Interviewer: The site on this carrier domain-containing protein from Piscirickettsiaceae poses a chemical problem: how does an antibody Fv cover helices that expose hydrophobic side chains among polar and acidic ones?

The target is: MTQSAQTLTDIEAALIECIQDSAGQQGTLTSTSNFVQSGLLDSFAILSLIMQLEQQFAIKFTIDELANTELQTVSGMAQAIADKLAQNASN

The starting design is: VH: EVQLVESGGGLVQPGGSLRLSCAASGFDVGQNLVHWVRQAPGKGLEWVAVILRKLGITAYADSVKGRFTISADTSKNTAYLQMNSLRAEDTAVYYCARGISELELFMEYWGQGTLVTVSS VL: DIQMTQSPSSLSASVGDRVTITCRASQDVSDKLAWYQQKPGKAPKLLIYSADTLQSGVPSRFSGSGSGTDFTLTISSLQPEDFATYYCQQSYKGSLTFGQGTKVEIK

This is the structural model for those sequences.
Amino acid sequence: MTQSAQTLTDIEAALIECIQDSAGQQGTLTSTSNFVQSGLLDSFAILSLIMQLEQQFAIKFTIDELANTELQTVSGMAQAIADKLAQNASN
Amino acid sequence: EVQLVESGGGLVQPGGSLRLSCAASGFDVGQNLVHWVRQAPGKGLEWVAVILRKLGITAYADSVKGRFTISADTSKNTAYLQMNSLRAEDTAVYYCARGISELELFMEYWGQGTLVTVSS
Amino acid sequence: DIQMTQSPSSLSASVGDRVTITCRASQDVSDKLAWYQQKPGKAPKLLIYSADTLQSGVPSRFSGSGSGTDFTLTISSLQPEDFATYYCQQSYKGSLTFGQGTKVEIK
């Protein structure tokens, strides 16, 4: 089970690090920034990021989830990851 | 039943253009990664391009960047490969393919292929 | 790009033989590797994905192993329908490259 505040902070930090590595430390990234539509990442980098997150956290995303603009922010994606980790633990 | 049918191949001179079509049935082309893979006569497989239309994602092999454009028309459930500035080394059978699931890059479903011959 | 090198480039084998084909990646691709079979004039067919997972409908004589940079496709008892060309393909972090192929011929 995730400990929600600490786990979310760790997930957000990992996500920010992955995005900044791909973007080369350009631009200001906040938890509410849309990292899909912002132009920080090219199309291939976005696909690469999604695959990296699925591998790192052992989770799967659907296209409908990823198309939801709320999940295209650091905070939204971190919450979705936390929810998936909690669901996996309860099985 | 998932099916992919390529069309639009043919003979074209170097420097010319062709547009290939990949008509899909049994799934929504906009909701899935759709690939183009080519195979020169007697040679191996070479990945060419991928699109995930719903997210606006495209990617290309270095050998075709700047010359080829992948796109999709969800109303016709069809993906396209626009090939410009064609070269002799672009001669190949072109396959379109779809992964096992929406975001999977391993290709389970393949079309029959369409031959592109670039020759003067 | 990640380079995928298959060995051998071709081999001759008899029905009933155990056949082993290897694929080496130029860098770590985790378990993101697939194996395809292709017969002349046909589209490739997915055999194995995620290094060791057998695709539905593929005979159990096919198996895959490996992780990181070194991968193996094994056919435990070669059948007449298994004479074909085999390709590995990596998909690590959205990148896609195929090996150059291994042709398995009748001896």

Designer: Every structure and binding outcome here comes from computation, not measurement. Numbering is sequential along each chain. Antibody residues are marked heavy or light; the rest are the target's.

Interviewer: Heavy L55 rests against L66 and A67, and light S30 hydrogen-bonds to Q55. Will the target be bound less tightly after heavy L55R/light S30A?

Designer: Yes, far less tightly in the prediction, with no reliable pose. Charge on a hydrophobic patch or the missing hydroxyl could be responsible.

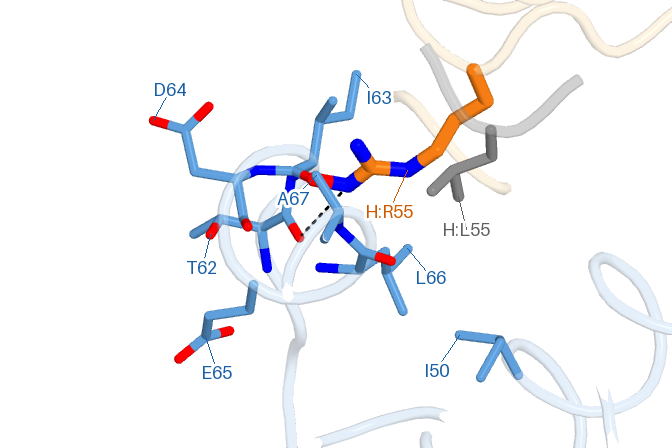
Heavy L55R near target I50 and T62 through A67, with the old side chain gray, the new orange and the target blue. These views use one predicted model apiece and draw its polar contacts as dashes; the text goes by what most predictions agree on, which may be fewer bonds.

Interviewer: Heavy Q31 grazes I63 and D64; heavy E102 lies against I63 and hydrogen-bonds to its backbone. Tell me if heavy Q31N/E102H compromises binding.

Designer: No, predicted binding is intact, though the pair is not kept. Both new residues only brush I63, and light K93 leaves Q52. That backbone bond appears dispensable.

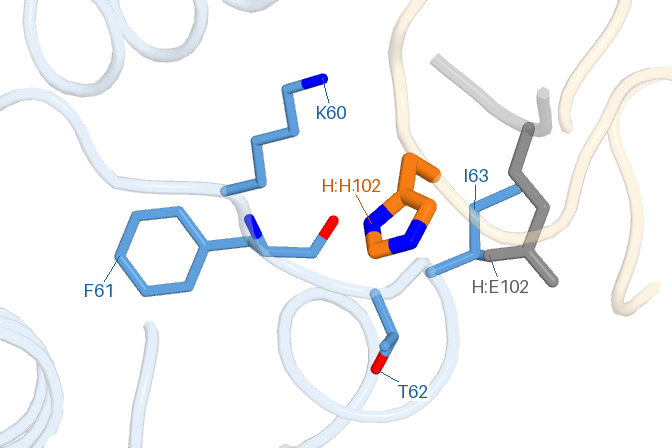
Heavy E102H beside target K60 through I63.

Interviewer: Heavy L52 touches I63, and heavy L103 touches F61, I63 and L66. Does the heavy L52P/L103R mutant retain less affinity than the best design so far?

Designer: Yes, it is predicted to retain far less. No dependable complex emerges. Proline may distort CDR-H2, or arginine may bury a charge.

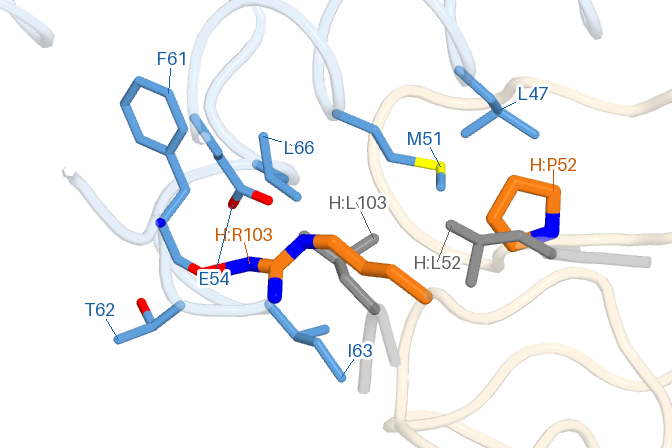
Heavy L52P/L103R with target residues including F61, I63 and L66.

Interviewer: Heavy L33 sits against L47, and heavy L52 against I63. Classify binding after heavy L33Y/L52M as increased, decreased or unchanged.

Designer: Greatly decreased, as modelled. The pose is uncertain, so I can only suspect that one or both sites favor leucine's shape.

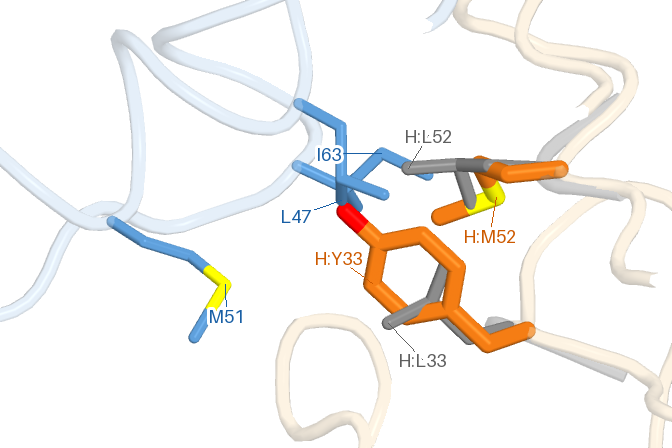
Heavy L33Y/L52M near target L47, M51 and I63.

Interviewer: Heavy G56 skims S43, and heavy T58 skims S43 and F44. What's the effect of heavy G56L/T58M?

Designer: Neutral, by prediction, so neither stays. Heavy M58 hydrogen-bonds to S43 through its backbone, while heavy L56 remains peripheral. The side chains probably bury little surface.

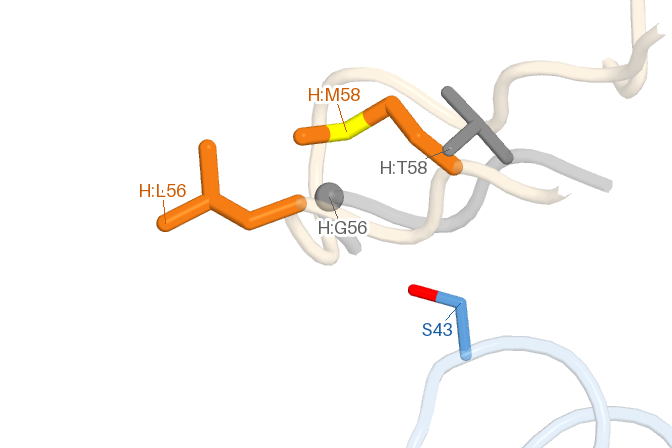
Heavy G56L/T58M beside target S43.

Interviewer: Heavy L52 contacts I63, and light K32 just reaches Q55. Will the target be bound less tightly after heavy L52W/light K32T?

Designer: Yes, predicted binding is far weaker, without a trustworthy pose. Proline, methionine and tryptophan at heavy 52 all accompany large losses, suggesting a close fit, though none is tested alone.

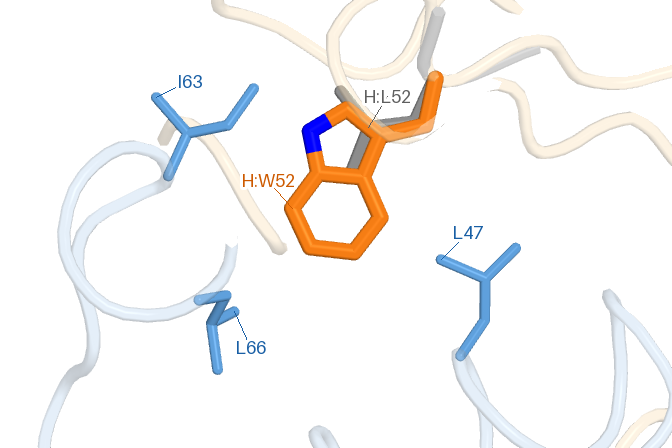
Heavy L52W near target L47, I63 and L66.

Interviewer: Heavy Q31 lightly touches I63 and D64, as heavy T58 does S43 and F44. Tell me if heavy Q31E/T58I compromises binding.

Designer: No, computed binding is about the same, and the starting design stands. Heavy E31 grazes I63, heavy I58's backbone bonds to S43, and light L96 meets F44, while light K93 loses Q52. These shifts may cancel.

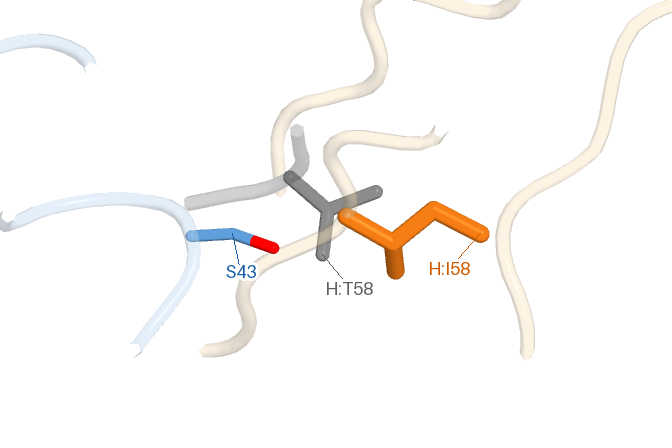
Heavy T58I beside target S43.

Interviewer: Heavy G56 brushes S43, and heavy L105 covers M51. Does heavy G56H/L105W retain less affinity?

Designer: No, it retains about the same predicted affinity and is not adopted. Heavy W105 spans L47 and M51, while heavy H56 stays marginal. There seems to be room for a ring at heavy 105.

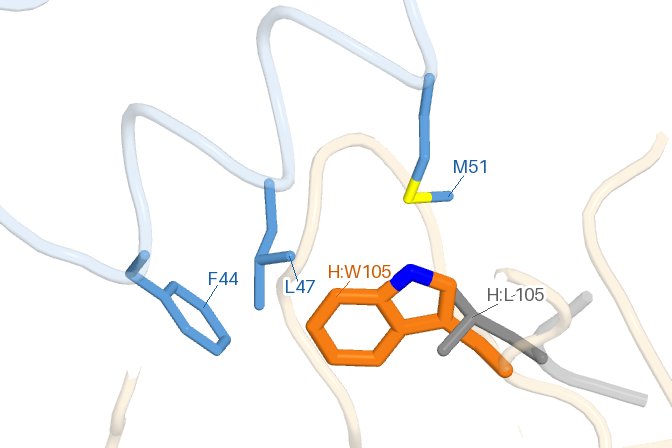
Heavy L105W near target F44, L47 and M51.

Interviewer: Heavy L55 lies on L66 and A67, with heavy T58 at the edge of S43 and F44. How would you classify binding after heavy L55D/T58K?

Designer: Sharply decreased in the model, with no convincing pose. Both charges at heavy 55 now accompany large losses, so that spot probably prefers a nonpolar residue, although the partner changes may contribute.

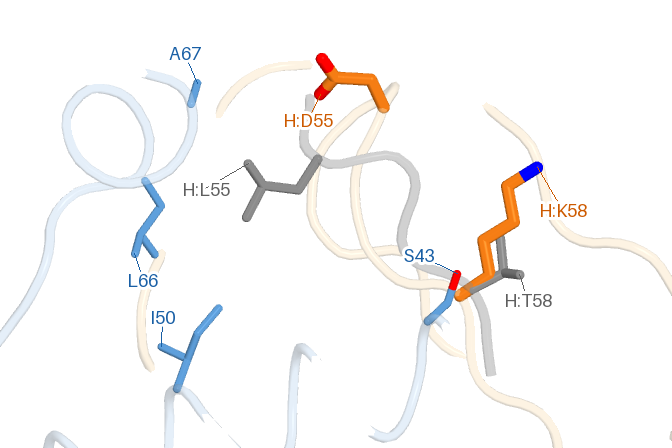
Heavy L55D/T58K laid onto the earlier design's pose, with target S43, I50, L66 and A67.

Interviewer: Light K32 and light Y92 each make glancing contact with Q55. What's the effect of light K32F/Y92L?

Designer: Positive, by prediction, making this the best design so far. Light F32 covers M51 and Q55. Light L92 bonds to S48 through its backbone and meets Q52, which light K93 releases. Better nonpolar coverage of this helix plausibly helps, through either change or both.

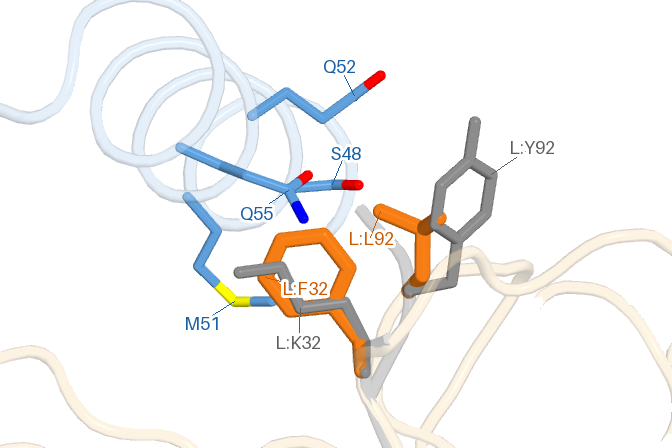
Light K32F/Y92L, the old binder laid onto the new pose, with target S48, M51, Q52 and Q55.

Interviewer: Heavy L105 now touches L47 and M51, and light D31 hydrogen-bonds to Q55. Will the target be bound less tightly after heavy L105F/light D31N?

Designer: No, more tightly, as predicted, and both carry forward. Heavy F105 adds F44, light N31 keeps the Q55 bond, and heavy Q31 gains one to D64. The ring may fill hydrophobic space, but the earlier tryptophan mutant is neutral, so shape or the removed charge may matter.

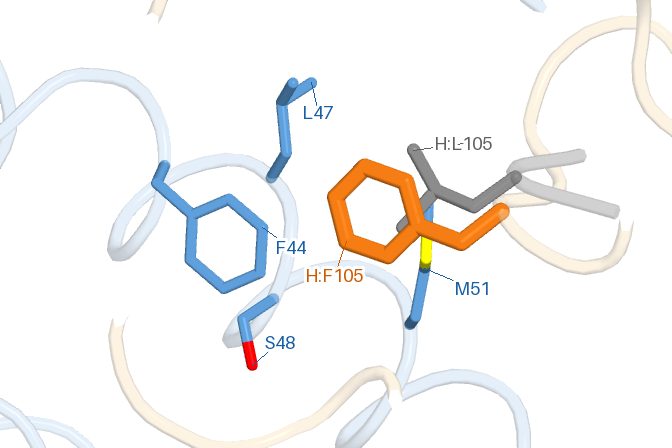
Heavy L105F among target F44, L47, S48 and M51.

Interviewer: Here heavy L33 only grazes L47 and M51, and light K93 grazes D21 and F44. Tell me if heavy L33F/light K93R compromises binding.

Designer: Yes, modelled binding is badly compromised. Heavy F33 presses on L47, light R93 finds no stable contact, and heavy Q31 loses its D64 bond. The ring might displace CDR-H1.

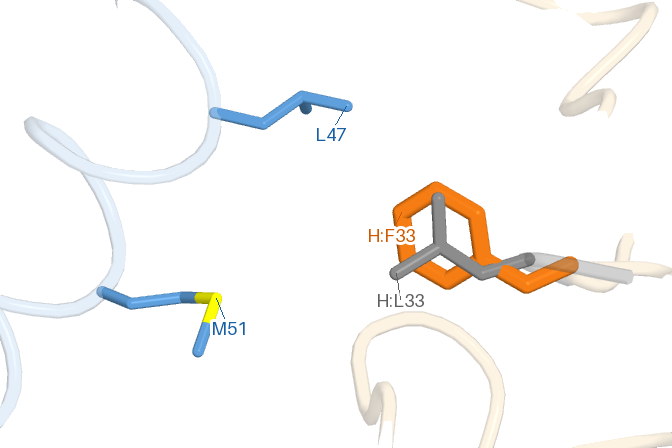
Heavy L33F beside target L47 and M51.

Interviewer: Heavy Q31 hydrogen-bonds to D64, and light S91 skims F44 and S48. Does heavy Q31K/light S91G retain less affinity?

Designer: No, it is expected to hold more, and both changes stay. Heavy K31 forms a salt bridge with D64, light G91 has no lasting contact, and heavy L103 leaves L66. Charge pairing would fit the neutral results with asparagine and glutamate, though glycine may contribute.

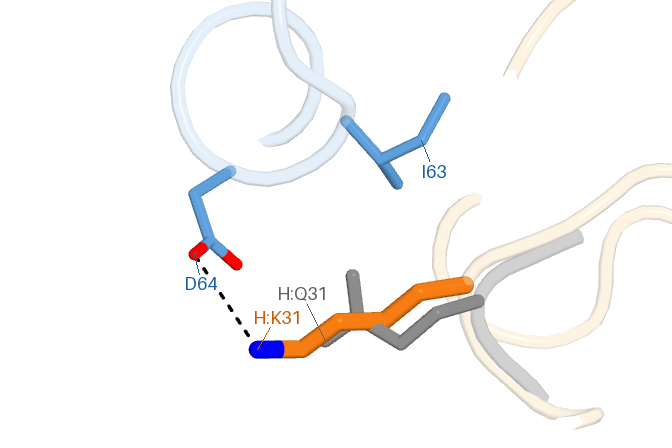
Heavy Q31K near target I63 and D64.

Interviewer: Light L92 touches Q52 and bonds through its backbone to S48; light L96 touches F44. Classify binding after light L92M/L96I.

Designer: Greatly decreased, in the prediction. Both keep their packing partners, but the S48 bond disappears. Heavy L103 trades I50 and M51 for L66, and heavy W47 and heavy V50 meet F44. Altered branching may seat the helix less well.

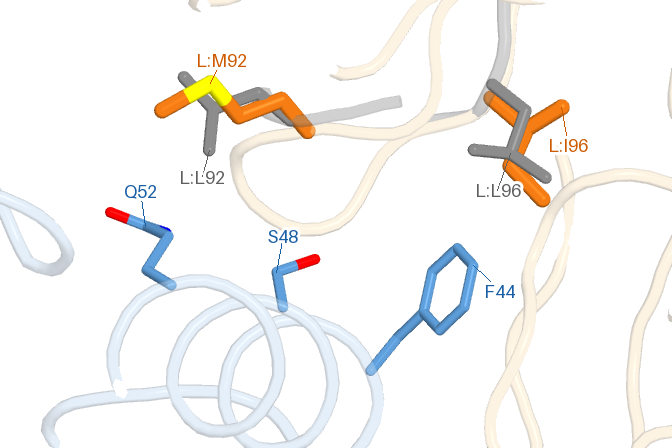
Light L92M/L96I with target F44, S48 and Q52.

Interviewer: Heavy L33 rests on L47; heavy K54 touches I63 and forms a salt bridge with D64. What's the effect of heavy L33F/K54E?

Designer: Negative, and strongly so as computed. The L47 and I63 contacts persist, but the bridge goes, and heavy L103 shifts from I50 and M51 to F61 and L66. Repulsion from D64 is plausible, though the phenylalanine is also suspect.

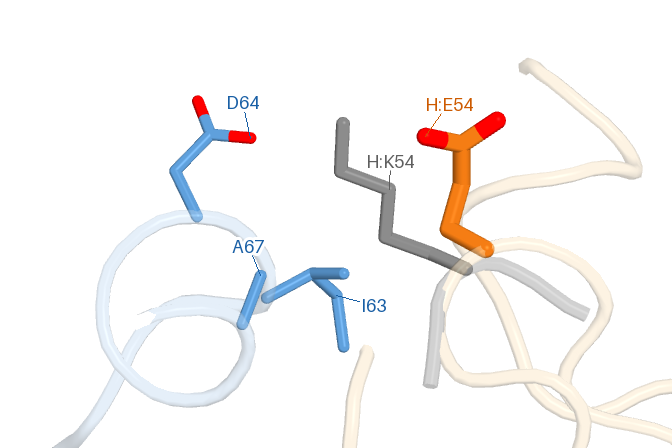
Heavy K54E near target I63, D64 and A67.

Interviewer: Heavy I57 lies against S43 and L47, and light S95 brushes F44. Will the target be bound less tightly after heavy I57W/light S95M?

Designer: Yes, far less tightly in the model. Heavy W57 adds I46, and light M95 stays marginal. However, heavy T58 loses its backbone bond to S43, heavy L55 loses I63, and heavy L103 trades I50 for F61 and L66. The bulk probably disturbs neighboring contacts.

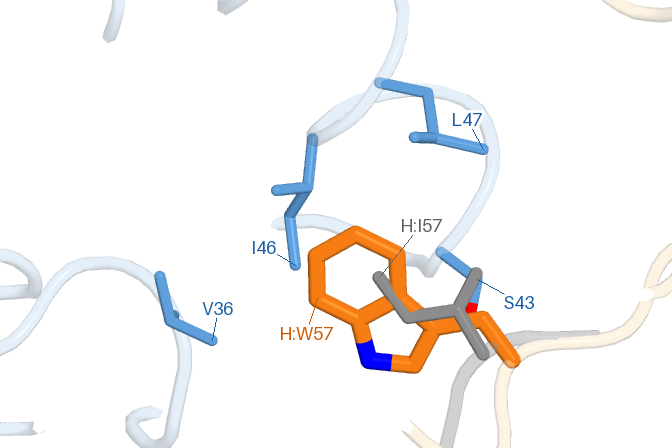
Heavy I57W among target V36, S43, I46 and L47.

Interviewer: Heavy L33 contacts L47, and light G94 scarcely reaches F44. Tell me if heavy L33F/light G94K compromises binding.

Designer: Yes, predicted binding is compromised. Heavy F33 keeps L47, light K94 meets F44, and light S30 bonds to Q55, but heavy T58 loses its S43 bond and heavy F105 leaves S48. Every mutant with a ring at heavy 33 fares worse, suggesting crowding, though none isolates it.

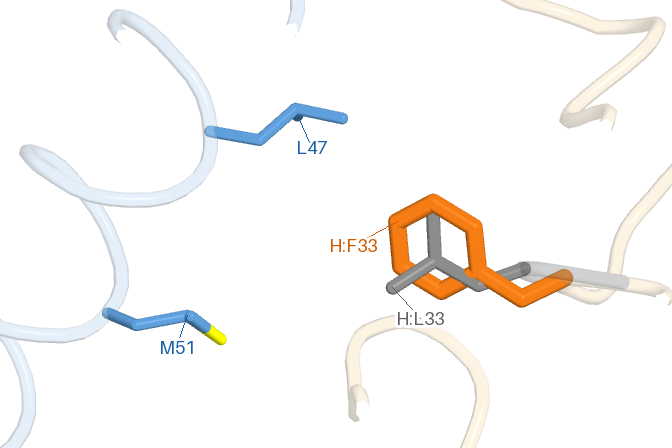
Heavy L33F with target L47 and M51.

Interviewer: Which design comes out best?

Designer: The one with heavy Q31K/L105F and light D31N/K32F/S91G/Y92L. It is predicted to bind far better than the start, with a confidently modelled interface.

Its sequence is: VH: EVQLVESGGGLVQPGGSLRLSCAASGFDVGKNLVHWVRQAPGKGLEWVAVILRKLGITAYADSVKGRFTISADTSKNTAYLQMNSLRAEDTAVYYCARGISELEFFMEYWGQGTLVTVSS VL: DIQMTQSPSSLSASVGDRVTITCRASQDVSNFLAWYQQKPGKAPKLLIYSADTLQSGVPSRFSGSGSGTDFTLTISSLQPEDFATYYCQQGLKGSLTFGQGTKVEIK

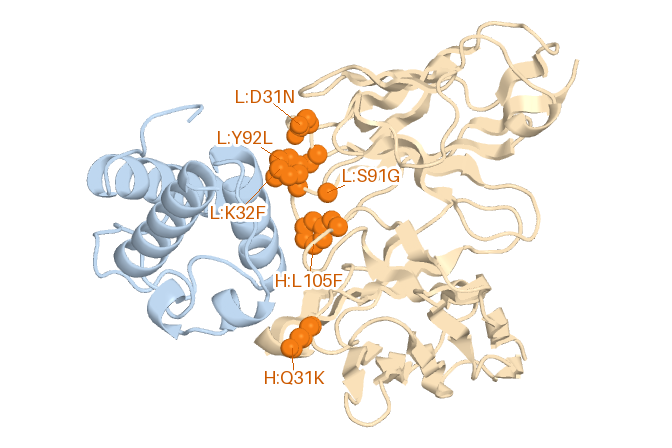
The whole final complex, target pale blue and binder pale orange, with side chains that differ from the start as orange spheres.

Interviewer: What does this target want from a binder?

Designer: The predictions favor closely fitted hydrophobic coverage: phenylalanine at heavy 105 over F44, L47 and M51, and at light 32 over M51, Q52 and Q55. Around them, they favor leucine at heavy 33, 52, 55 and 103 and light 92 and 96, with isoleucine at heavy 57. The favored polar contacts are lysines at heavy 31 and 54 facing D64, light N31 bonding to Q55, and backbone bonds to S43 and S48.

Because the changes come in pairs, individual preferences remain inferences. Still, the predictions argue against charge at heavy 55 or 103, an acid at heavy 54, and aromatic bulk at heavy 33, 52 or 57.